The target is a transglutaminase-like domain-containing protein from Alcaligenes faecalis.

Target sequence: MLDELHVNLQPLEDCDFECDGMTYAIATALERAGITHRRMVGHVYWNPGQDVIDPHCWIELANGVVIDFRLRMWVGDDDAVPHGVFRVQPNDLLYVGQEQTTELPSWEVLEIMTDERLSQLRLYMPEAIR

Starting minibinder sequence: RRERRERLREIFREVQRRAREAEVSYRDRQIIFRAGLAAFGFQPPGEFTPEDAERFREILERIFDPEEAREVLEELAR

The two are predicted to dock like this:
């Protein structure tokens, strides 16, 4: 499931978004698939005490799963840095934040901000479990 | 309404193109995105401060000539 979700969302990685826009685009796709999630904003510590990313936005799913396509942009393009859809290991990576309170932009607005790239993506999402 | 959304679409398509050509920083691209959300009537996920709004104006003045930047800012203020 996590790998399939990552593959289905991968086309969004190519959009010219930073982490905040990425959480809106991912959340819109998850909403359409009926997948429960939270949009988060806060700070991220990679190897606590060494690298701090602030501000940062990410998606949280159940059971410690995070969706983050923009962490490597800040801490380095290294296979050791988590990327995509992954379960956070408490020792290496610490996300500290709160749920975004902002309204999710409509699909139409996101299309405009991506220069209509969202409509050209063939996002395949599993059927939602209600 | 729909005419305004179409003008905003054209404005931000051009802003993004010019920002890419000027190789503005990733932080400045976040400011552009947040300003775009605000123009379309949405709040950004993080705080959008008066400092951020001033930075957005500076970005526009860097990527547009003075008359173009003024016209964009006036349209966004409507």
């Amino acid at each position: 499931m996590l790998d399939e979700l990552h593959v289905n969302l991968q086309p969004l990685e190519d959009c010219d978004f930073e982490c905040d826009g990425m959480t809106y685009a991912i959340a819109t796709a998850l909403e359409r698939a009926g997948i429960t999630h939270r949009r988060m904003v806060g700070h991220v510590y990679w190897n606590p005490g060494q690298d701090v990313i602030d501000p940062h936005c990410w998606i949280e799913l159940a059971n410690g799963v995070v969706i983050d396509f923009r962490l490597r942009m800040w801490v380095g393009d290294d296979d050791a840095v988590p990327h995509g859809v992954f379960r956070v290991q408490p020792n290496d990576l610490l996300y500290v934040g709160q749920e975004q309170t902002t309204e999710l932009p409509s699909w139409e607005v996101l299309e405009i901000m991506t220069d209509e790239r969202l409509s050209q993506l063939r996002l395949y999402m599993p059927e939602a479990i209600r | 309404r729909r005419e305004r959304r179409e003008r905003l679409r054209e404005i931000f398509r051009e802003v993004q193109r010019r920002a890419r050509e000027a190789e503005v920083s990733y932080r400045d691209r976040q400011i552009i995105f947040r300003a775009g959300l605000a123009a379309f009537g949405f709040q950004p996920p993080g705080e959008f401060t008066p400092e951020d709004a001033e930075r957005f104006r500076e970005i526009l003045e860097r990527i547009f000539d003075p008359e173009e930047a003024r016209e964009v800012l006036e349209e966004l203020a409507r």

All the structures and changes in binding described here come from computation, not from measurement.

Problem: What happens when phenylalanine 40, in the binder's second helix, is changed to tyrosine?

Solution: The mutant is predicted to bind worse. The substitution adds a hydroxyl to the ring, but neither version settles reliably on the target, so contacts cannot explain the drop. The starting design remains the parent sequence, the best so far and the basis for the next mutant.

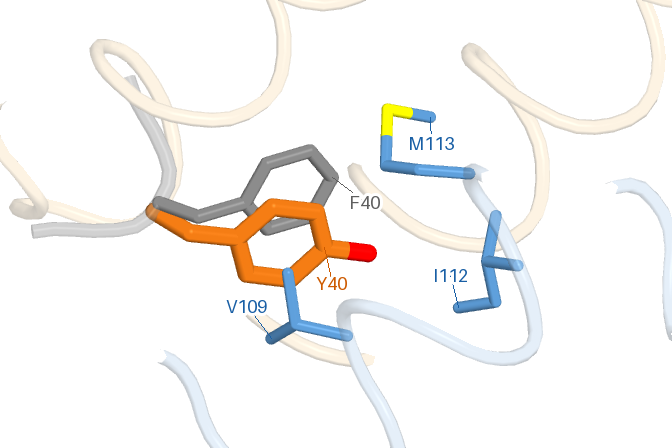
Phenylalanine 40 to tyrosine, with the old side chain in gray, the new one in orange, and target residues Val109, Ile112 and Met113 in blue. These views use one predicted model apiece and draw its polar contacts as dashes; the discussion ignores those that don't recur across predictions.

Problem: How does the binder fare with arginine 29 to phenylalanine in the second helix, plus phenylalanine 42 to leucine in the loop after it?

Solution: It ranks worse, and both substitutions are dropped. One removes a positive charge and the other an aromatic ring. With the binder's placement still uncertain, neither can be singled out.

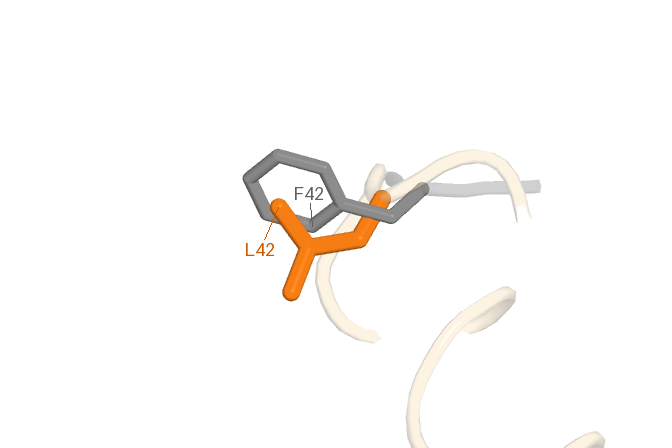
Phenylalanine 42 to leucine, with the old binder laid onto the new pose and no target residue near enough to draw.

Problem: What does tyrosine 26 to isoleucine do in the binder's second helix?

Solution: Predicted affinity hardly moves. Ile26 rests against the target's Met73, a natural hydrophobic pairing, whereas the parent sequence has no dependable placement. That contact brings no overall gain, and Tyr26 stays.

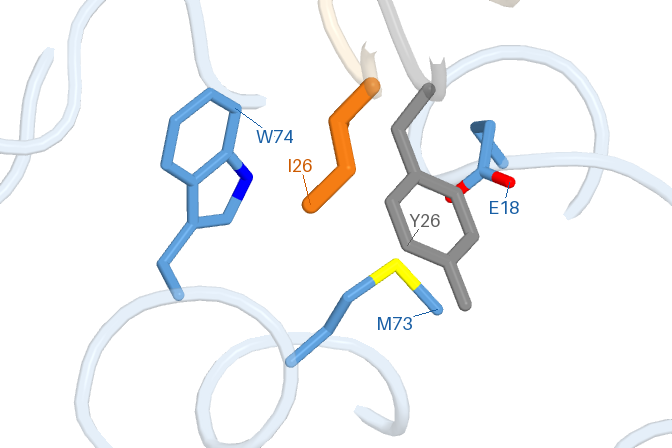
Tyrosine 26 to isoleucine, shown with the target's Glu18, Met73 and Trp74.

Problem: One position along, what is the effect of arginine 27 to tyrosine?

Solution: The predicted effect is neutral. The ring that replaces the charged side chain makes no lasting contact with the target, which may be why so little changes. The binder keeps Arg27.

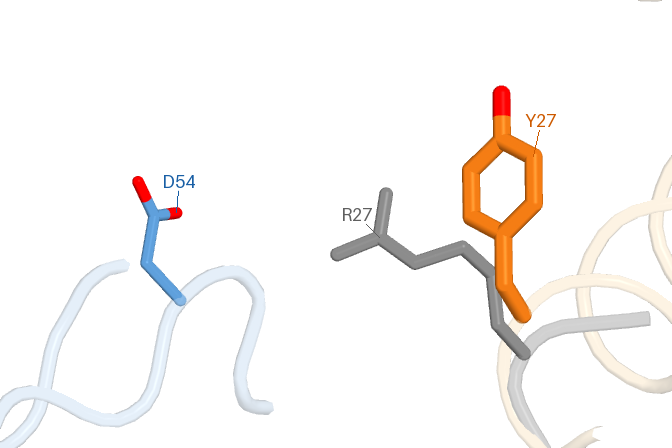
Arginine 27 to tyrosine, shown with the target's Asp54.

Problem: In the loop after the binder's second helix, how does glutamine 43 to methionine compare?

Solution: This mutant ranks worse and is set aside. A polar amide gives way to a greasy side chain, but the complex is too uncertain in both versions to show why that hurts.

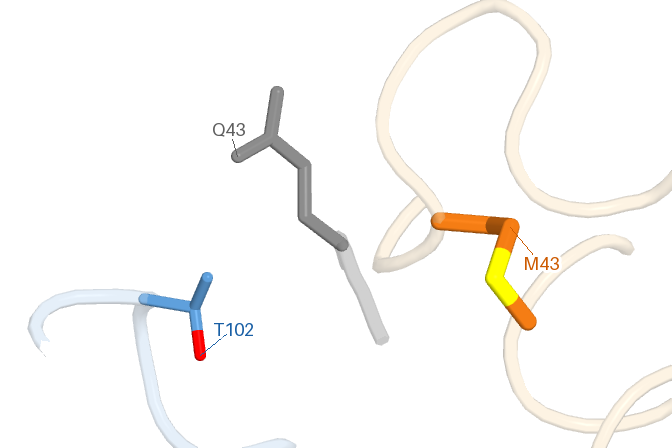
Glutamine 43 to methionine, shown with the target's Thr102.

Problem: What if the binder's tyrosine 26 is changed to arginine?

Solution: It ranks about level with the parent sequence, which stays as it is. The added charge does not give the binder a definite place on the target. At this stage, tyrosine, isoleucine and arginine all fare much alike here.

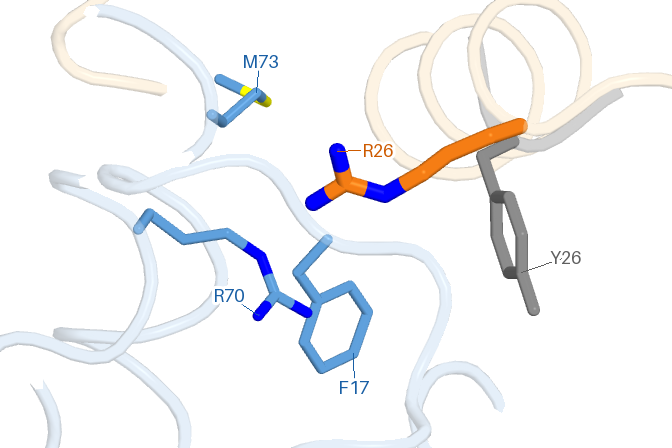
Tyrosine 26 to arginine, with the old binder laid onto the new pose, near the target's Phe17, Arg70 and Met73.

Problem: What comes of pairing phenylalanine 40 to leucine with phenylalanine 42 to aspartate?

Solution: Predicted affinity decreases, so the pair is discarded. The binder loses both rings and gains a negative charge. Its position remains unresolved, leaving no contacts to reveal which substitution is responsible.

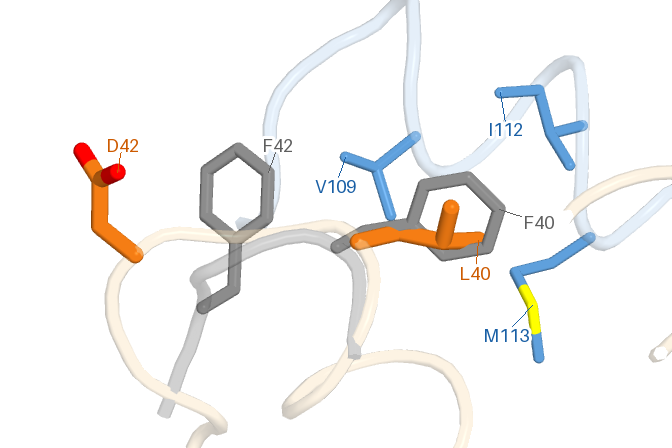
Phenylalanine 40 to leucine and phenylalanine 42 to aspartate, with the old binder laid onto the new pose, near the target's Val109, Ile112 and Met113.

Problem: In the binder's first helix, what does phenylalanine 12 to tyrosine do?

Solution: The mutant is predicted to bind better and becomes the parent sequence. The binder now takes up a definite position, with Tyr12 lying against the target's Met113. Aromatic rings pair well with methionine, though phenylalanine has a ring too, so this contact does not explain what the hydroxyl adds.

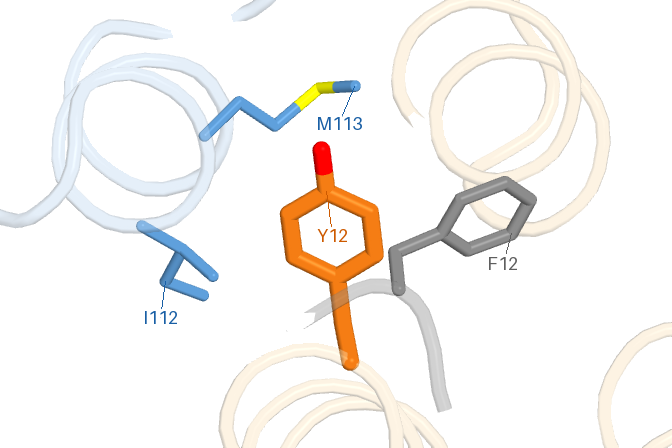
Phenylalanine 12 to tyrosine, shown with the target's Ile112 and Met113.

Problem: With Tyr12 in place, what follows from phenylalanine 42 to lysine in the binder's loop?

Solution: The predicted effect is negative. In the parent sequence, Phe42 nestles against the target's Glu103, Pro105 and Val109. With lysine, the binder no longer has a reliable placement. A flexible, charged chain is probably a poor stand-in for a flat ring on proline and valine, even with a glutamate nearby. Phe42 stays.

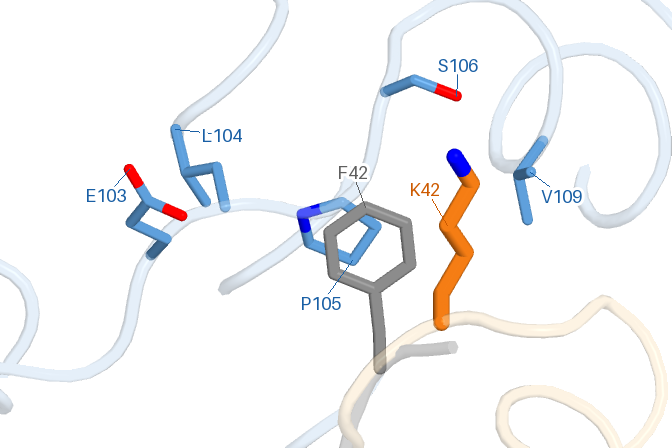
Phenylalanine 42 to lysine, shown with the target's Glu103, Leu104, Pro105, Ser106 and Val109.

Problem: How does glutamine 30 to methionine play out in the binder's second helix?

Solution: Predicted affinity increases, and Met30 is carried forward. Gln30 touches the target's Glu18 and hydrogen bonds to its Asp20. Methionine gives up that bond and lies against both residues, while the binder's Arg29 gains a salt bridge to Glu18.

There are losses too: the binder's Arg34 and Pro45 part from the target's Asp20, and Gln43 loses a backbone hydrogen bond to the target's Tyr24. The binder seems to settle a little differently, and the snug fit of a flexible, nonpolar chain may outweigh the lost bonds.

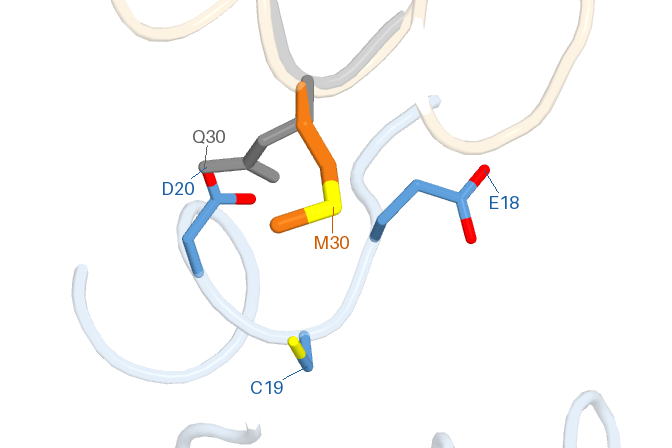
Glutamine 30 to methionine, with the old binder laid onto the new pose, near the target's Glu18, Cys19 and Asp20.

Problem: Near the start of the binder's first helix, what does arginine 5 to lysine change?

Solution: The ranking is essentially unchanged. Arg5 leans on the target's Ile112, whereas Lys5 reaches its Glu108 and forms a salt bridge. Elsewhere, the binder's Arg29 loses touch with the target's Asp16. The exchanges appear to cancel, and the parent sequence keeps Arg5.

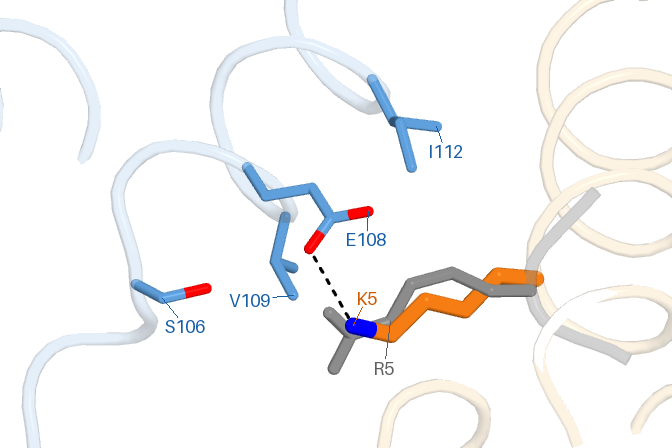
Arginine 5 to lysine, shown with the target's Ser106, Glu108, Val109 and Ile112.

Problem: What happens with glutamate 23 to glycine, in the loop between the binder's first two helices, together with phenylalanine 40 to leucine?

Solution: The mutant ranks better, and both substitutions join the parent sequence. Position 23 has no persistent target contact before or after. Leu40 covers the same hydrophobic patch as Phe40, the target's Val109, Ile112 and Met113.

Farther away, the binder's Tyr12 gains a hydrogen bond to the backbone of the target's Asp16, Gln16 comes against that same aspartate, and Arg27 bonds to the backbone of the target's Asp54. Lost are the links from the binder's Arg13, Arg29 and Pro45 to the target's Glu116, Asp16 and Tyr24, respectively.

A smaller side chain or a more flexible loop could allow this adjustment, but neither substitution can take the credit alone. Leu40 also appeared in an earlier mutant that ranked worse, with aspartate at 42 and a different parent sequence.

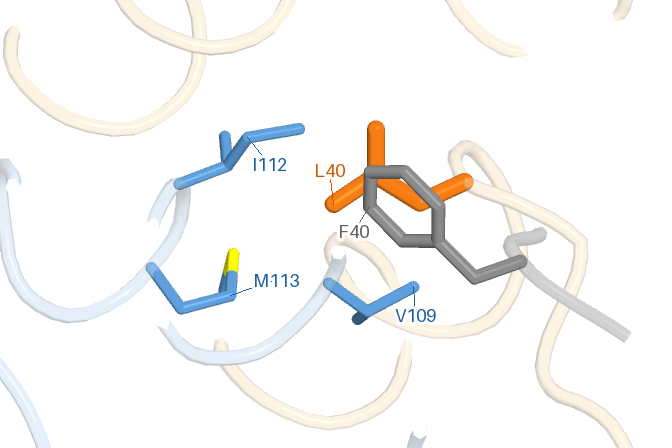
Phenylalanine 40 to leucine, shown with the target's Val109, Ile112 and Met113.

Problem: What is the result of changing the binder's methionine 30 to phenylalanine?

Solution: It is predicted to bind far worse. Met30 fits along the target's Glu18 and Asp20, but with phenylalanine the binder has no trustworthy position at all. Glutamine and methionine are both slim and flexible, so the likely trouble is a broad, rigid ring in a tight space. Met30 is retained.

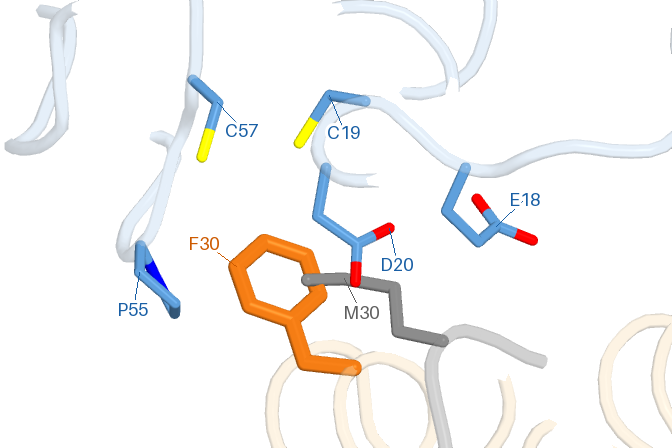
Methionine 30 to phenylalanine, shown with the target's Glu18, Cys19, Asp20, Pro55 and Cys57.

Problem: How does the binder respond to arginine 13 to histidine in its first helix, combined with phenylalanine 64 to methionine in a later loop?

Solution: The predicted effect is positive, making this the new parent sequence. Arg13 forms a salt bridge with the target's Asp115. The more compact His13 sits against the target's Asp16, Met113 and Asp115, and hydrogen bonds to Asp16 and the backbone of Ile112. The binder's Arg9 takes over the salt bridge to Asp115.

Position 64 has no regular contact with the target in either form. That makes histidine the more plausible source of the gain, although the two substitutions are never tested apart.

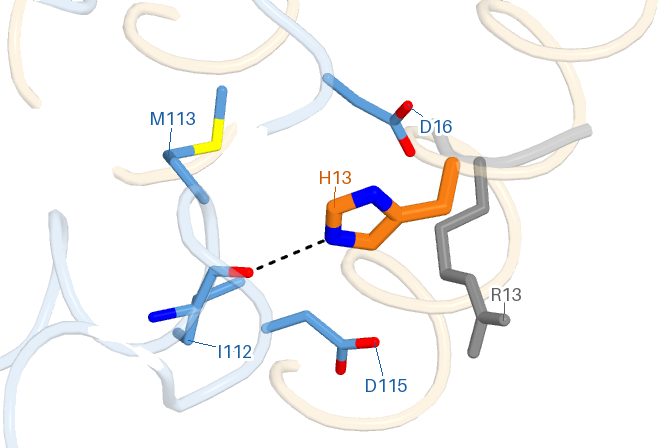
Arginine 13 to histidine, shown with the target's Asp16, Ile112, Met113 and Asp115.

Problem: What do arginine 20 to glutamate, in the binder's first helix, and arginine 27 to alanine, in its second, do together?

Solution: Predicted affinity decreases sharply, and both arginines stay. Arg20 makes a salt bridge with the target's Asp16, while Arg27 hydrogen bonds to the backbone of the target's Asp54 and rests on Pro55. Neither replacement holds on to the target, and the binder's Tyr12 also stops nestling against Asp16.

Glutamate would be expected to repel the aspartate, and alanine is too short to reach Arg27's partners. Either could matter, though tyrosine at 27 made little difference before the binder had a settled position.

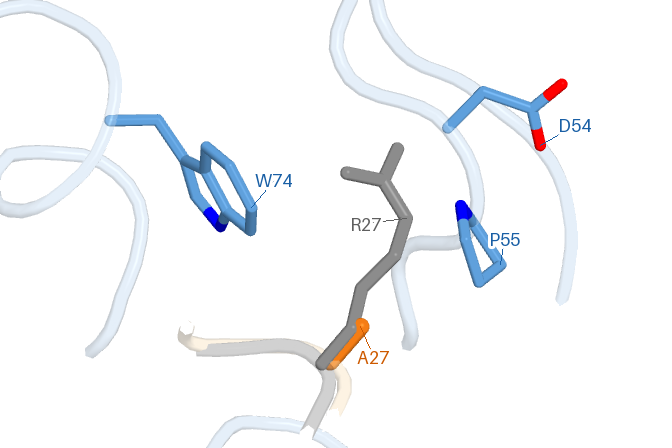
Arginine 27 to alanine, shown with the target's Asp54, Pro55 and Trp74.

Problem: Back in the binder's first helix, how does tyrosine 12 to methionine fare?

Solution: The mutant ranks far worse and is not kept. Tyr12 spans the target's Asp16 and Met113 and hydrogen bonds to the Asp16 backbone, whereas Met12 makes no steady contact. The binder's His13 also loses its packing against Asp16 and its bond to the target's Ile112, and Phe33 slips off the target's Asp20. Since tyrosine also outranks phenylalanine here, the ring and its hydroxyl probably work together, supporting neighboring contacts as well.

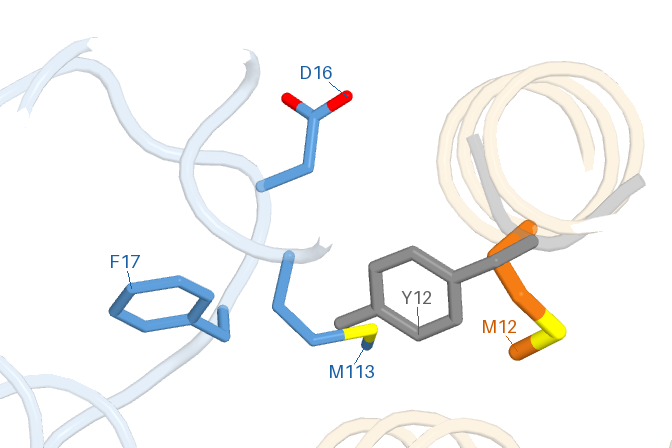
Tyrosine 12 to methionine, shown with the target's Asp16, Phe17 and Met113.

Problem: Along the binder's second helix, what follows from phenylalanine 33 to alanine with leucine 37 to glutamate?

Solution: The predicted effect is strongly negative, so the parent sequence stands. Phe33 fills a site lined by the target's Phe17, Asp20, Gly21, Tyr24 and Met113, and Leu37 lies against its Tyr24, Pro105 and Met113. The mutant cannot be placed with any assurance. Alanine probably leaves a cavity, and glutamate brings charge to a largely nonpolar surface, but their separate costs are unknown.

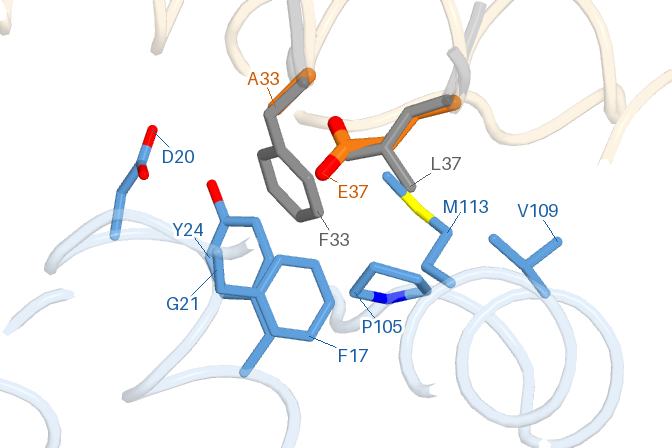
Phenylalanine 33 to alanine and leucine 37 to glutamate, shown with the target's Phe17, Asp20, Gly21, Tyr24, Pro105, Val109 and Met113.

Problem: What about phenylalanine 33 to leucine, paired with phenylalanine 42 to histidine in the binder's loop?

Solution: This mutant is predicted to bind worse, and both phenylalanines remain. Leu33 still touches the target's Phe17, Asp20 and Tyr24 but misses Gly21 and Met113. His42 keeps the target's Glu103 and Pro105 but loses Tyr24 and Leu104.

The binder's Tyr12 gains contact with the target's Phe17, and His13 gains a hydrogen bond to Asp115. However, His13 and Gln16 lose their bonds to the target's backbone, and Leu37 leaves Met113. Both smaller side chains seem to cover their sites less fully, and either may account for the decline.

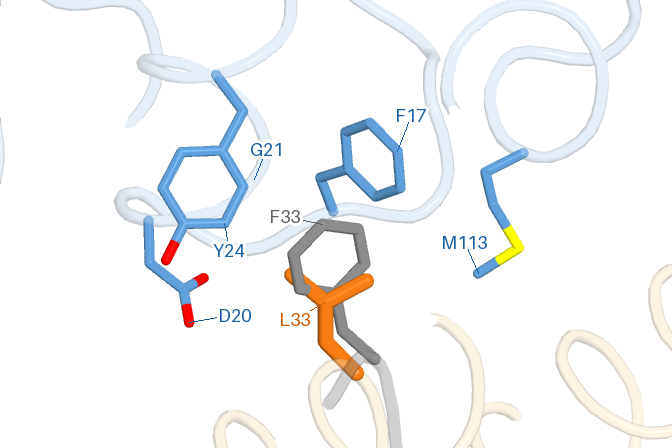
Phenylalanine 33 to leucine, shown with the target's Phe17, Asp20, Gly21, Tyr24 and Met113.

The best design overall carries Tyr12, His13, Gly23, Met30, Leu40 and Met64. It ranks far better than the starting design, and its predicted interface is well defined.

Final sequence: RRERRERLREIYHEVQRRAREAGVSYRDRMIIFRAGLAALGFQPPGEFTPEDAERFREILERIMDPEEAREVLEELAR

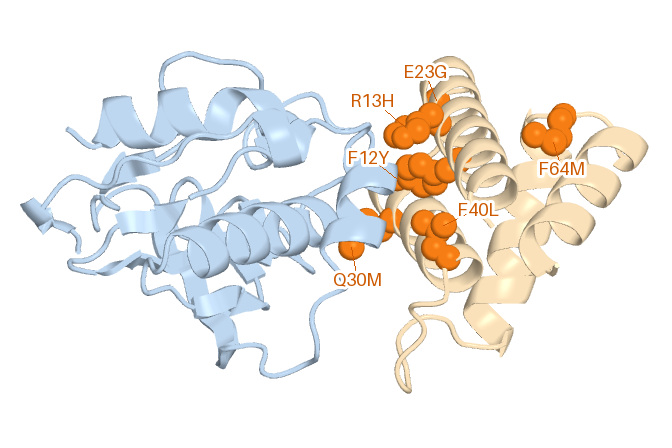
The final complex, with the target in pale blue, the binder in pale orange, and side chains that differ from the start as orange spheres.

Against this target, the predictions favor a hydrophobic center bordered by hydrogen bonds and positive charge. The binder's Phe33, Leu37, Leu40 and Phe42 cover the surface around the target's Phe17, Tyr24, Pro105, Val109 and Met113. Large nonpolar rings are preferred at 33 and 42, where every mutant with a replacement ranks worse, though only lysine at 42 is tested alone. Position 30 favors slim, flexible methionine, and the nearby Tyr26 lies against the target's Met73 and Trp74.

On the binder's first helix, the predictions favor tyrosine at 12, reaching both the target's Met113 and its Asp16 backbone, with histidine fitting well beside it at 13. Around the edge, the binder's arginines at 5, 9, 20 and 29 pair with the target's Glu108, Asp115 and Glu116, Asp16, and Glu18, respectively, while Arg27 holds the backbone of Asp54.

The predictions argue against a bulky ring at 30, losing the tyrosine at 12, shrinking the central side chains at 33 and 42, putting charge into that hydrophobic center, or stripping away the arginines at 20 and 27 together.